# Mutating a minibinder against an M24 peptidase domain

The target was a peptidase M24 domain-containing protein from Alphaproteobacteria, possibly just one domain of the full protein. Its binding site combined helical surfaces with the exposed edge of a β-strand.

Target sequence: MKWQKIVKIAPEIEYMRAAEKIATAMHQRVIEVLRPGVKQSEVVAEIYDTATRGVDGIWGDYSAAVPMIGAGIDASAPRLTWSDRELRSGGSIFFELASVHKLYHYPLSRTFYLGKPDQKFADAEKVVLEGMGAGLKKALPGNVCEDVAQSYYGVIERHGQRKPSRTGYSIGLAYPPDWGENSASCDRTESRLGMTFHFMSGLWFGDWATEITESILIRDGQSAWRTRVN

Starting 80-residue minibinder: GIYISKSSKEVAKAIIEVGRANGLSEEEIKIDLRSFLLSHIYIPDEDDEDDDEDYYFGINAKGVTEESLDKVIDKLMREV

Computed backbone of the complex, before any changes:
């Protein structure tokens, strides 16, 4: 059952690419409204409006995932939703979002900074981007998910940072909802053509974090940075 | 405005270079680049000064718009 959900056929990939356009529009809307003094709930209202109305004639469907925001003290805990706290200058804020089209989910997480980031944010970002690149380089047919995770963890450890508990999960249909069920499913799984995954790279500290994710399609011969289920 | 780090600029360059090497159209590359650049940008305070350390662009503190991100993308495409 799990393998059947992981490997996608062309129509499913097209739905996920349509959902990606909504996810990109949701994040574009976030950066248009994101300001010091805006409440987290006000930004979430804009996210839901965009997630539902969609973009370019592609409407948004029911989501199994609620928006999650990590700002200030909230940045240290995964799976926090939002609050009515005002966003403040001088820190990072990340959004863990997912769009849906025809019940196909496209998760996409992005981090923004309110104000000029100091050097420790730039240093953490460097590690996060290097880690993502190393993981993506191993996400090829014939490699096991442990190979991807170990490549990512190697970068994290070489920079003296604590490893996260997981690096990704399979994505696609959420009917019935399947998020959370595959958090460790990649450890022994061989990557195959047509698999779709959400890879996470991040460093989470007490009151700040930096996180970027990519949703990818496993295909032959690609070593470049991948995004948009390509 | 839109400010991107040196590390984000290097990833952006790689996206452009590999996309061209793989035969992607300029429009396809711009879509990939936009998807990436919606992360790790900062929104400066009204009083923040531009400088030339690790940051690439600056615009007014009124925020990031689709138009301003398009300008960043176009500039990166020209530079590579």
């Amino acid at each position: 059952m799990k393998w059947q959900k992981i490997v996608k056929i062309a129509p499913e990939i097209e739905y996920m690419r349509a959902a990606e356009k909504i996810a990109t529009a949701m994040h574009q809307r976030v950066i248009e409204v994101l300001r010091p003094g805006v409440k987290q709930s006000e930004v979430v209202a804009e996210i839901y409006d965009t997630a539902t109305r969609g973009v370019d004639g592609i409407w948004g469907d029911y989501s199994a995932a609620v928006p999650m925001i990590g700002a200030g003290i909230d940045a240290s805990a995964p799976r926090l939703t939002w609050s009515d706290r005002e966003l403040r200058s001088g820190g990072s804020i990340f959004f863990e979002l997912a769009s849906v089209h025809k019940l196909y989910h496209y998760p996409l997480s992005r981090t923004f900074y309110l104000g000029k980031p100091d050097q420790k944010f730039a240093d953490a970002e460097k590690v996060v981007l290097e880690g993502m690149g190393a993981g993506l380089k191993k996400a090829l047919p014939g490699n096991v998910c442990e190979d991807v995770a170990q490549s990512y963890y190697g970068v994290i450890e070489r920079h003296g940072q604590r490893k996260p508990s997981r690096t990704g999960y399979s994505i696609g249909l959420a009917y019935p909802p399947d998020w959370g069920e595959n958090s460790a499913s990649c450890d022994r799984t061989e990557s195959r053509l047509g698999m779709t995954f959400h890879f996470m790279s991040g460093l989470w500290f007490g009151d700040w974090a930096t996180e970027i994710t990519e949703s990818i399609l496993i295909r032959d011969g690609q070593s470049a940075w991948r995004t948009r289920v390509n | 405005g839109i400010y991107i780090s040196k590390s984000s600029k290097e990833v952006a360059k790689a996206i452009i270079e590999v996309g061209r090497a793989n035969g992607l159209s300029e429009e396809e590359i711009k879509i990939d680049l936009r998807s990436f650049l919606l992360s790790h940008i900062y929104i400066p305070d009204e009083d923040d000064e531009d400088d030339d350390e690790d940051y690439y662009f600056g615009i007014n503190a009124k925020g990031v718009t689709e138009e301003s991100l398009d300008k960043v993308i176009d500039k990166l495409m020209r530079e590579v």

None of these binders was made or tested; all structures and binding effects were computed.

In the starting model, the binder's first helix lay against target K126, L129 and W225, and its second reached target T24, H27 and Q28. The loop that followed formed backbone hydrogen bonds with target T111, Y113 and G115. Each mutant was built from and compared with the reference, the best design up to that point. All mutations were in the binder.

## A61V

The predicted verdict on A61V was strongly destabilizing for binding. Neither side chain at this loop position touched the target steadily, yet the binder shifted. Its F57 met target F121 and E125, while its S7 left target K126 and its R34 lost a hydrogen bond to target Q28. The branched valine may have acted indirectly, by reshaping the loop.

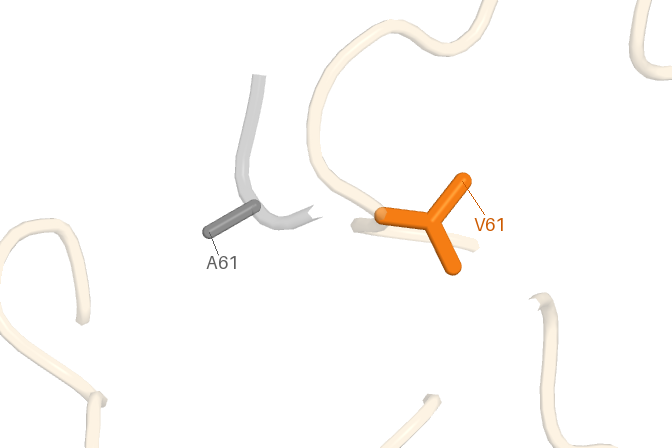
A61V, with the old binder laid onto the new pose and no target residue near enough to draw; close-ups show old side chains in gray, new ones in orange and target residues in blue. Each close-up shows one of several predicted models, with close polar atoms joined by dashes; a bond that most other predictions lack is treated as absent in the text.

## V18W+D32E+L69A

With V18W+D32E+L69A, predicted binding went down sharply. The mutant could not be placed reliably on the target. In the reference, binder V18 had touched target A224, binder L69 had grazed target Q28, and binder D32 had bonded to target R228 and N230. Glutamate preserves charge but lengthens the reach, which might have disturbed those bonds, though the three effects could not be separated.

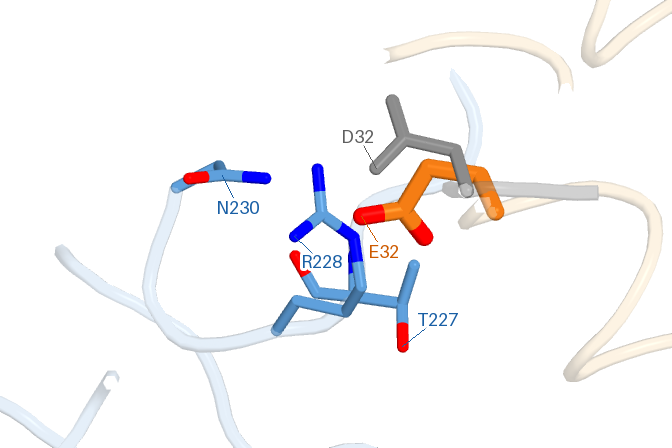
D32E near target T227, R228 and N230, with the mutant laid onto the earlier pose.

## V11L+I15F+D54P

Introducing V11L+I15F+D54P greatly decreased predicted affinity. No dependable binding mode emerged. Binder V11 and I15, in the first helix, had both rested on target W225, with V11 also touching target L129; binder D54 had no steady partner. Crowding by the larger side chains and stiffening of the loop by proline were both possible causes.

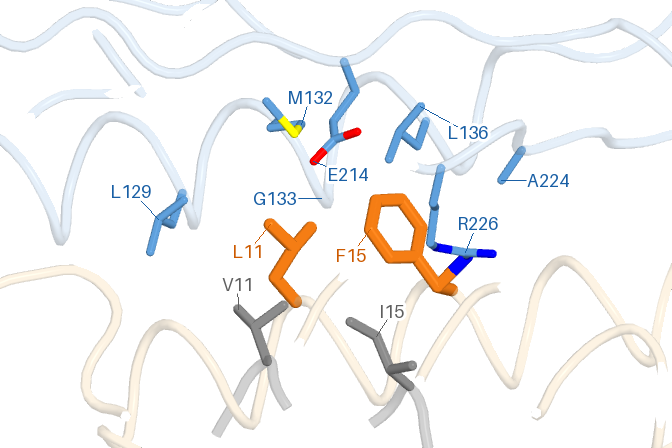
V11L and I15F near target L129, M132, L136 and A224.

## F57K

Edited by F57K, the binder was expected to bind more strongly. Neither residue at this loop position made steady contact with the target. Elsewhere, binder D54 gained a hydrogen bond to target Q119 and contact with A122, while binder L38 left target I31 and binder I43 lost its backbone bond to target G115. Lysine may have suited this acidic binder loop, but the contacts did not clearly explain the gain. F57K entered the reference.

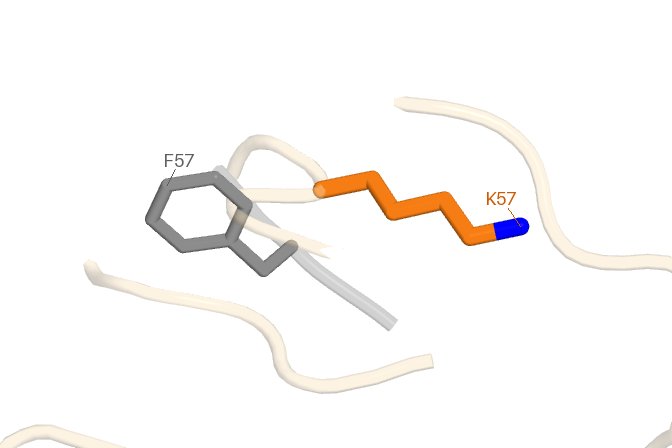
F57K, with no target residue close enough to draw.

## V18A+L24F+I41V

V18A+L24F+I41V was computed to be destabilizing for binding. Shortening binder V18 removed its contacts, which in this reference were with target S223 and R226. Binder F24 only brushed target R219 and N230, and binder position 41 had no steady partner before or after. No single mutation could be blamed, and none was kept.

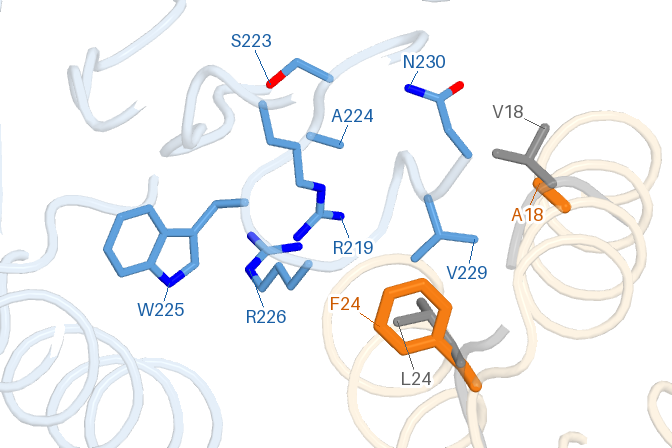
V18A and L24F near target R219, S223, R226 and N230.

## H40Y

For H40Y, predicted binding went up. In the reference, this binder loop histidine had touched only target E125 and L129, hydrogen bonding to the former. Tyrosine touched both, added target T111, Y113 and I212, hydrogen bonded to target T210 and paired its backbone with target T111. Binder F36 and Y42 also gained contacts, although binder D54 left target A122.

The longer, hydroxyl-tipped ring probably bridged the target's helix and strands better, covering nonpolar surface while reaching a polar partner. The reference now carried F57K+H40Y.

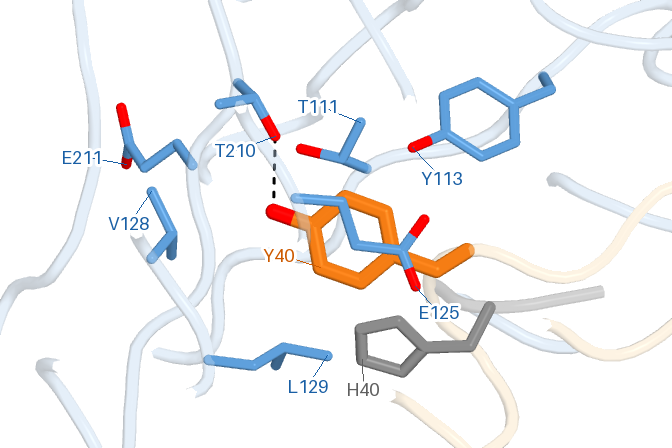
H40Y among target T111, Y113, E125, L129 and T210.

## L38I

Introducing L38I caused a large drop in predicted affinity. The binder's placement became uncertain. Its L38, in the second helix, had nestled against target T24, H27 and Q28. Isoleucine is the same size but branches nearer the backbone and favors helices less, so shape probably mattered here as well as hydrophobicity.

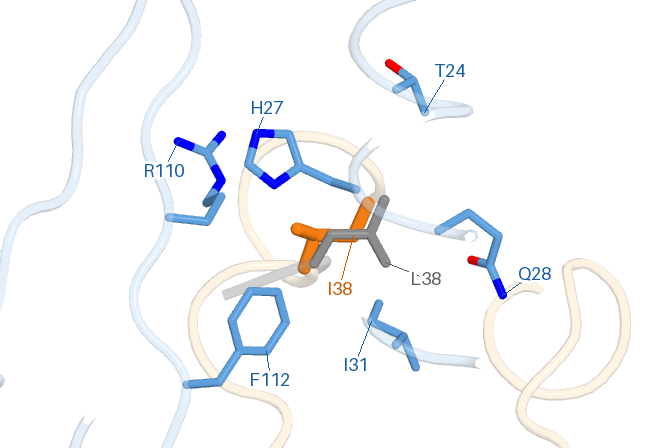
L38I beside target T24, H27, Q28 and I31.

## L24F

Carrying L24F alone, the binder was predicted to bind much less strongly. The loop leucine had grazed target N230, whereas phenylalanine lay against target R226. Binder I43 gained backbone bonds to target Y113 and G115, while binder R34 lost its bond to target Q28. These mixed changes did not account for so large a decline.

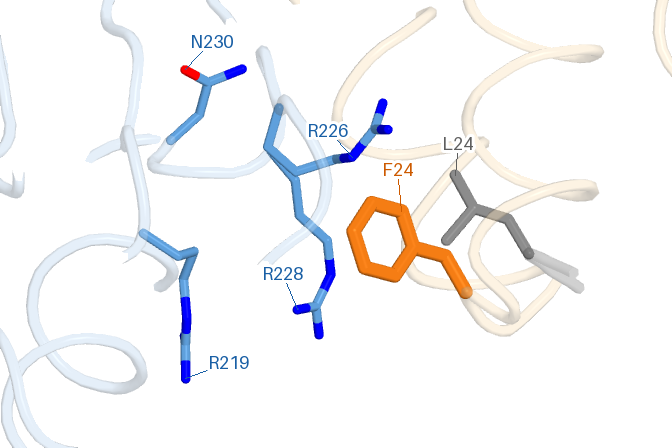
L24F near target R219, R226, R228 and N230.

## R34S+L38D+E66D

The modelled verdict on R34S+L38D+E66D was strongly destabilizing. No trustworthy complex was obtained. All three original binder residues had contacted target Q28, and R34 and L38 had also touched target T24. Putting a charge in place of the packed leucine was a plausible cause, but the other two side chains were shortened at the same time.

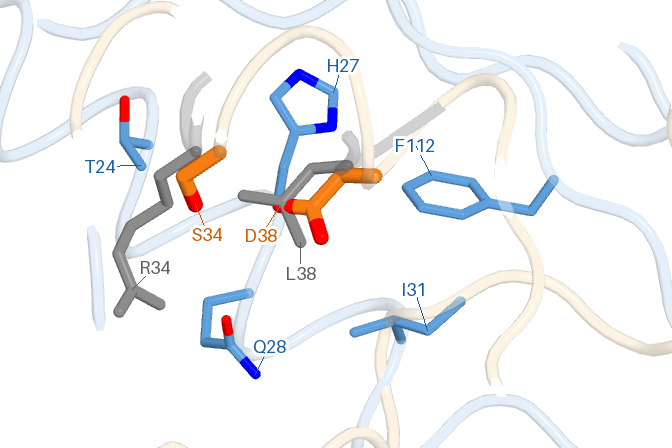
L38D and R34S near target T24, H27 and Q28, with the mutant laid onto the earlier pose.

## D52E

With D52E, computed binding went down. Binder D52, in a loop, had formed a salt bridge with target K116, but glutamate found no steady partner. Since the charge was unchanged, the extra methylene probably left the carboxylate poorly positioned.

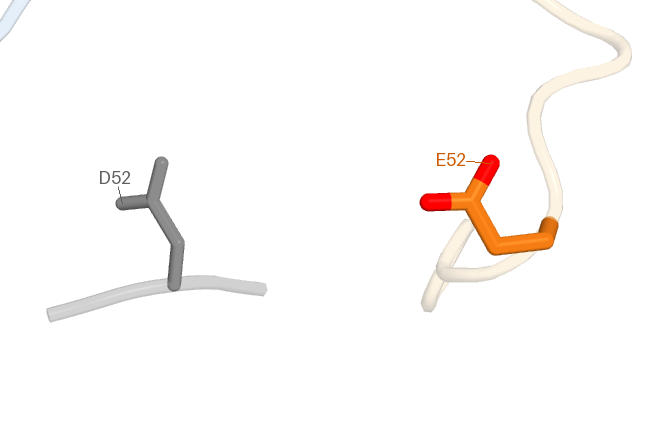
D52E, with the old binder laid onto the new pose and no target residue near enough to draw.

## V11L+L24Y+E28D

Introducing V11L+L24Y+E28D lowered predicted affinity substantially. The mutant had no reliable position on the target. Binder V11 had sat against target L129 and W225, while binder L24 and E28 had only skimmed target N230 and R228, respectively. V11L and an aromatic residue at 24 had each appeared in earlier unfavorable mutants, making them suspects without settling the cause.

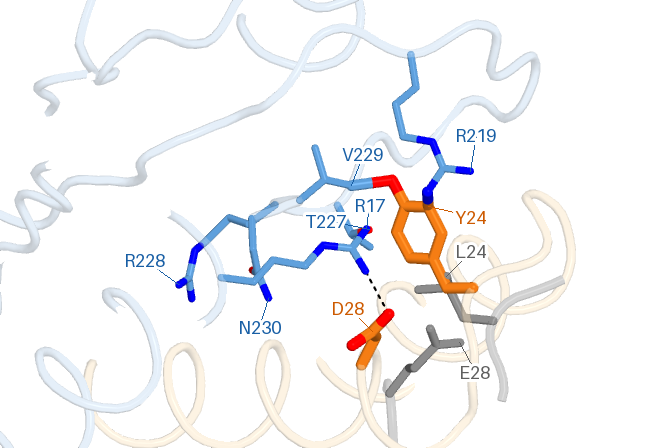
L24Y and E28D near target R17, R219, R228 and N230.

## S7R

After S7R, the binder was expected to bind far less strongly. Its docking could not be modelled with confidence. The small serine in the binder's first helix had lain against target K126, so arginine may have brought both excess bulk and charge repulsion.

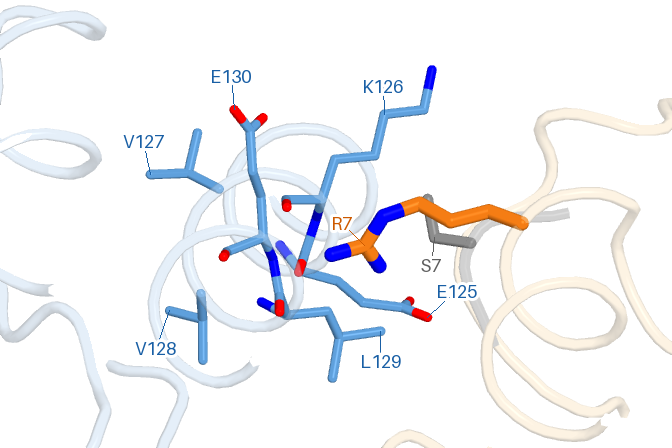
S7R near target E125, K126 and L129, with the mutant laid onto the earlier pose.

## Y40R+Y42K+D52F

Y40R+Y42K+D52F was predicted to destabilize binding severely. Binder R40 formed a salt bridge with target E125 but lost the tyrosine's other contacts. Binder K42 gave up the surface from target Y113 to P117, and binder F52 could not replace the salt bridge to target K116. The binder shifted, making new contacts elsewhere while its S5, S7 and S8 left target E125 and K126. The new charge pair apparently could not offset these combined losses.

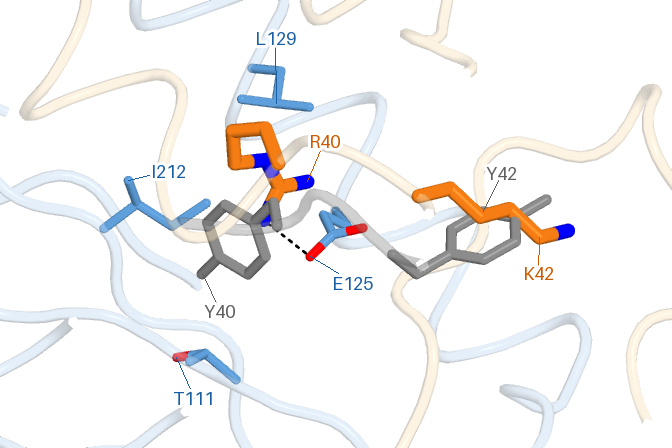
Y40R and Y42K with target T111, E125, L129 and I212, the old binder laid onto the new pose.

## A14Y+A21Q+Y42E

For A14Y+A21Q+Y42E, predicted binding fell steeply. No convincing arrangement of the two proteins was found. Binder A14 had lightly touched target W225, and binder A21 had no steady contact. Binder Y42 had covered target Y113, G115, K116 and P117, so losing its ring was a likely contributor, though added bulk in the first helix might also have mattered.

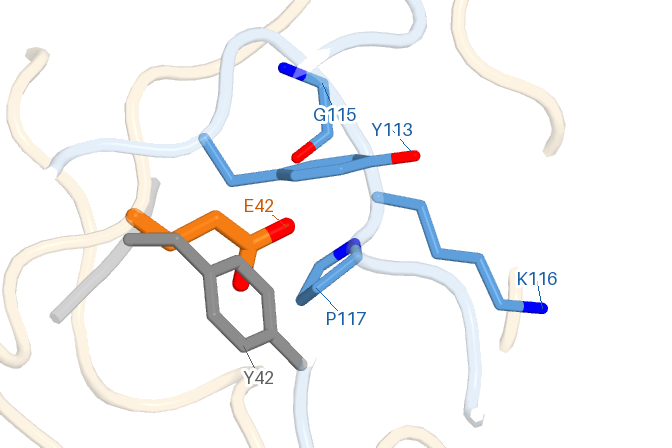
Y42E beside target Y113, G115, K116 and P117.

## Y42W+I43K+Y55L

Introducing Y42W+I43K+Y55L markedly decreased computed affinity. Binder W42 kept the tyrosine's partners, and binder K43, like the isoleucine, made only glancing contact. Binder L55 lost the contact Y55 had made with target P117. Although binder I41 gained target I31, binder Y40 lost its packing against target T111 and its bond to T210, and binder F36 left target I212. Together, the mutations seemed to unsettle neighboring contacts.

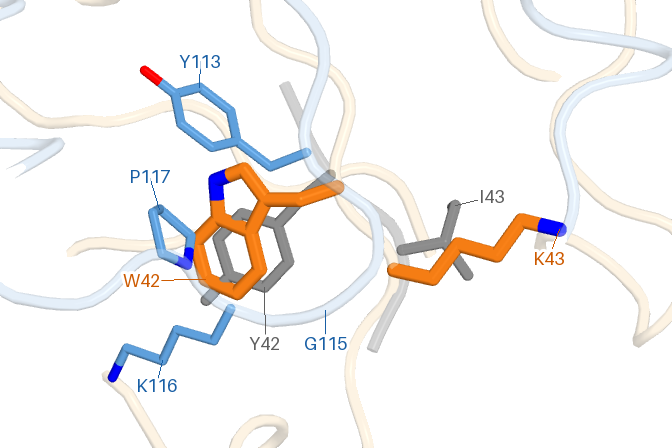
Y42W and I43K beside target Y113, G115, K116 and P117.

## S7H+Y40E+D45Q

Edited by S7H+Y40E+D45Q, the binder was predicted to bind much more weakly. Its position was left in doubt. Binder D45 had only brushed target S89 and G115. The other mutations enlarged the serine beside target K126 and replaced the ring beside target E125 with a like charge; either could have contributed.

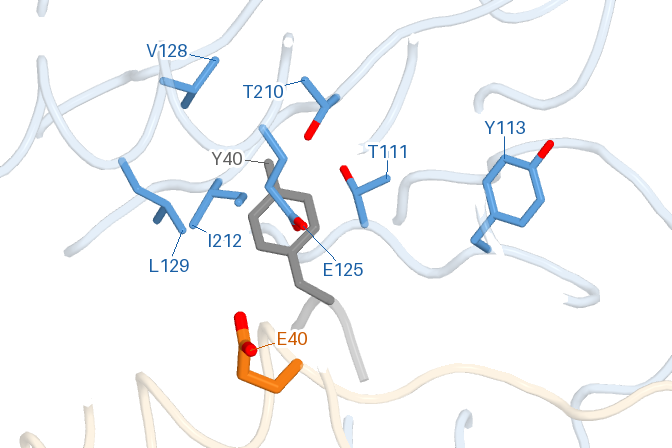
Y40E among target T111, Y113, E125, L129 and T210.

## Y42H

The computed verdict on Y42H was strongly destabilizing. Histidine retained target P117 but lost Y113, G115 and K116. Farther away, binder D32 left target R228 and binder E66 left target Q28. The smaller, more polar ring probably covered too little of this surface. This mutant showed that replacing Y42 could be costly on its own.

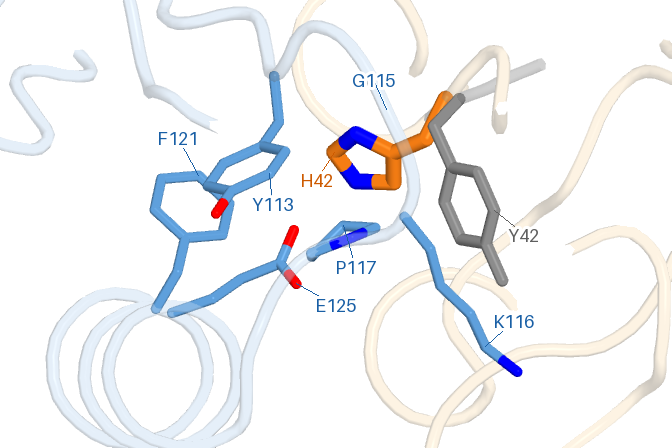
Y42H near target Y113, G115, K116 and P117.

## I15W+V18A+E28D

With I15W+V18A+E28D, predicted binding went up. The binder shifted, and position 15 exchanged target W225 and T227 for L136, E214 and I216. Binder A18 grazed target L136 and A139. Where binder E28 had skimmed target R228, D28 formed a salt bridge with target R17. Binder N22 gained a bond to the backbone of target A139, and binder S7 moved from target K126 to L129, while binder S5 and S8 lost their bonds to target E125.

Tryptophan may have anchored the helix on a new, largely nonpolar patch, with alanine leaving room. V18A and E28D had both appeared in unfavorable mutants, so the gain belonged to this combination, and no mutation could be credited alone. All three were kept.

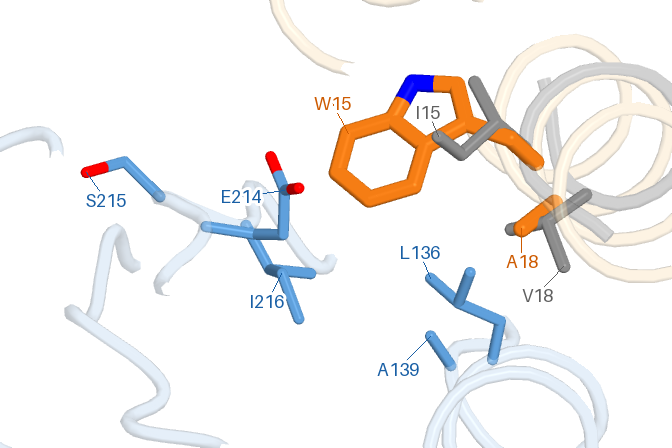
I15W and V18A near target L136, A139, E214 and I216, with the old binder laid onto the new pose.

## The final design

The best design carried I15W+V18A+E28D+H40Y+F57K. Its interface was modelled with confidence, and its predicted binding was far better than that of the starting binder.

Final sequence: GIYISKSSKEVAKAWIEAGRANGLSEEDIKIDLRSFLLSYIYIPDEDDEDDDEDYYKGINAKGVTEESLDKVIDKLMREV

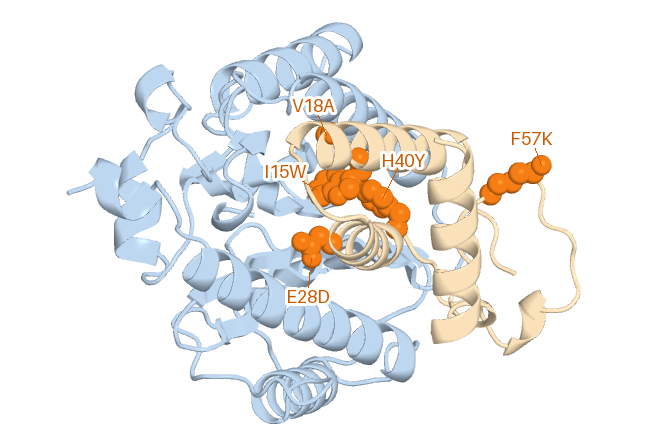
The final complex, with the target in pale blue, the binder in pale orange and side chains that differ from the start as orange spheres.

## What this target wanted from a binder

The predictions favored a binder loop paired with the target's strand edge, with the backbones of binder residues 40, 41 and 43 bonded to target T111, Y113 and G115. Tyrosine suited binder position 40, where it reached target L129, I212 and T210, and position 42, where it covered target Y113, G115 and K116. Leucine suited binder position 38, against target T24, H27, Q28 and I31.

In the final model, binder V11, A14, W15 and F36 supplied nonpolar cover for target L129, M132 and L136. Binder D28 and D32 paired with target R17, although D32 also lay near the like charge of target E20. Binder N22 hydrogen bonded to target A139 and R219. These contacts were seen together and their separate contributions remained unknown. Away from the interface, lysine was favored over phenylalanine at binder position 57.

Taken singly, the predictions disfavored arginine at binder position 7, phenylalanine at 24, isoleucine at 38, histidine at 42, glutamate at 52 and valine at 61. Charged replacements for either interface tyrosine, Y40 or Y42, also fared poorly, though always alongside other mutations. Even conservative swaps could lower predicted binding, so side-chain shape and reach deserved as much care as charge and hydrophobicity.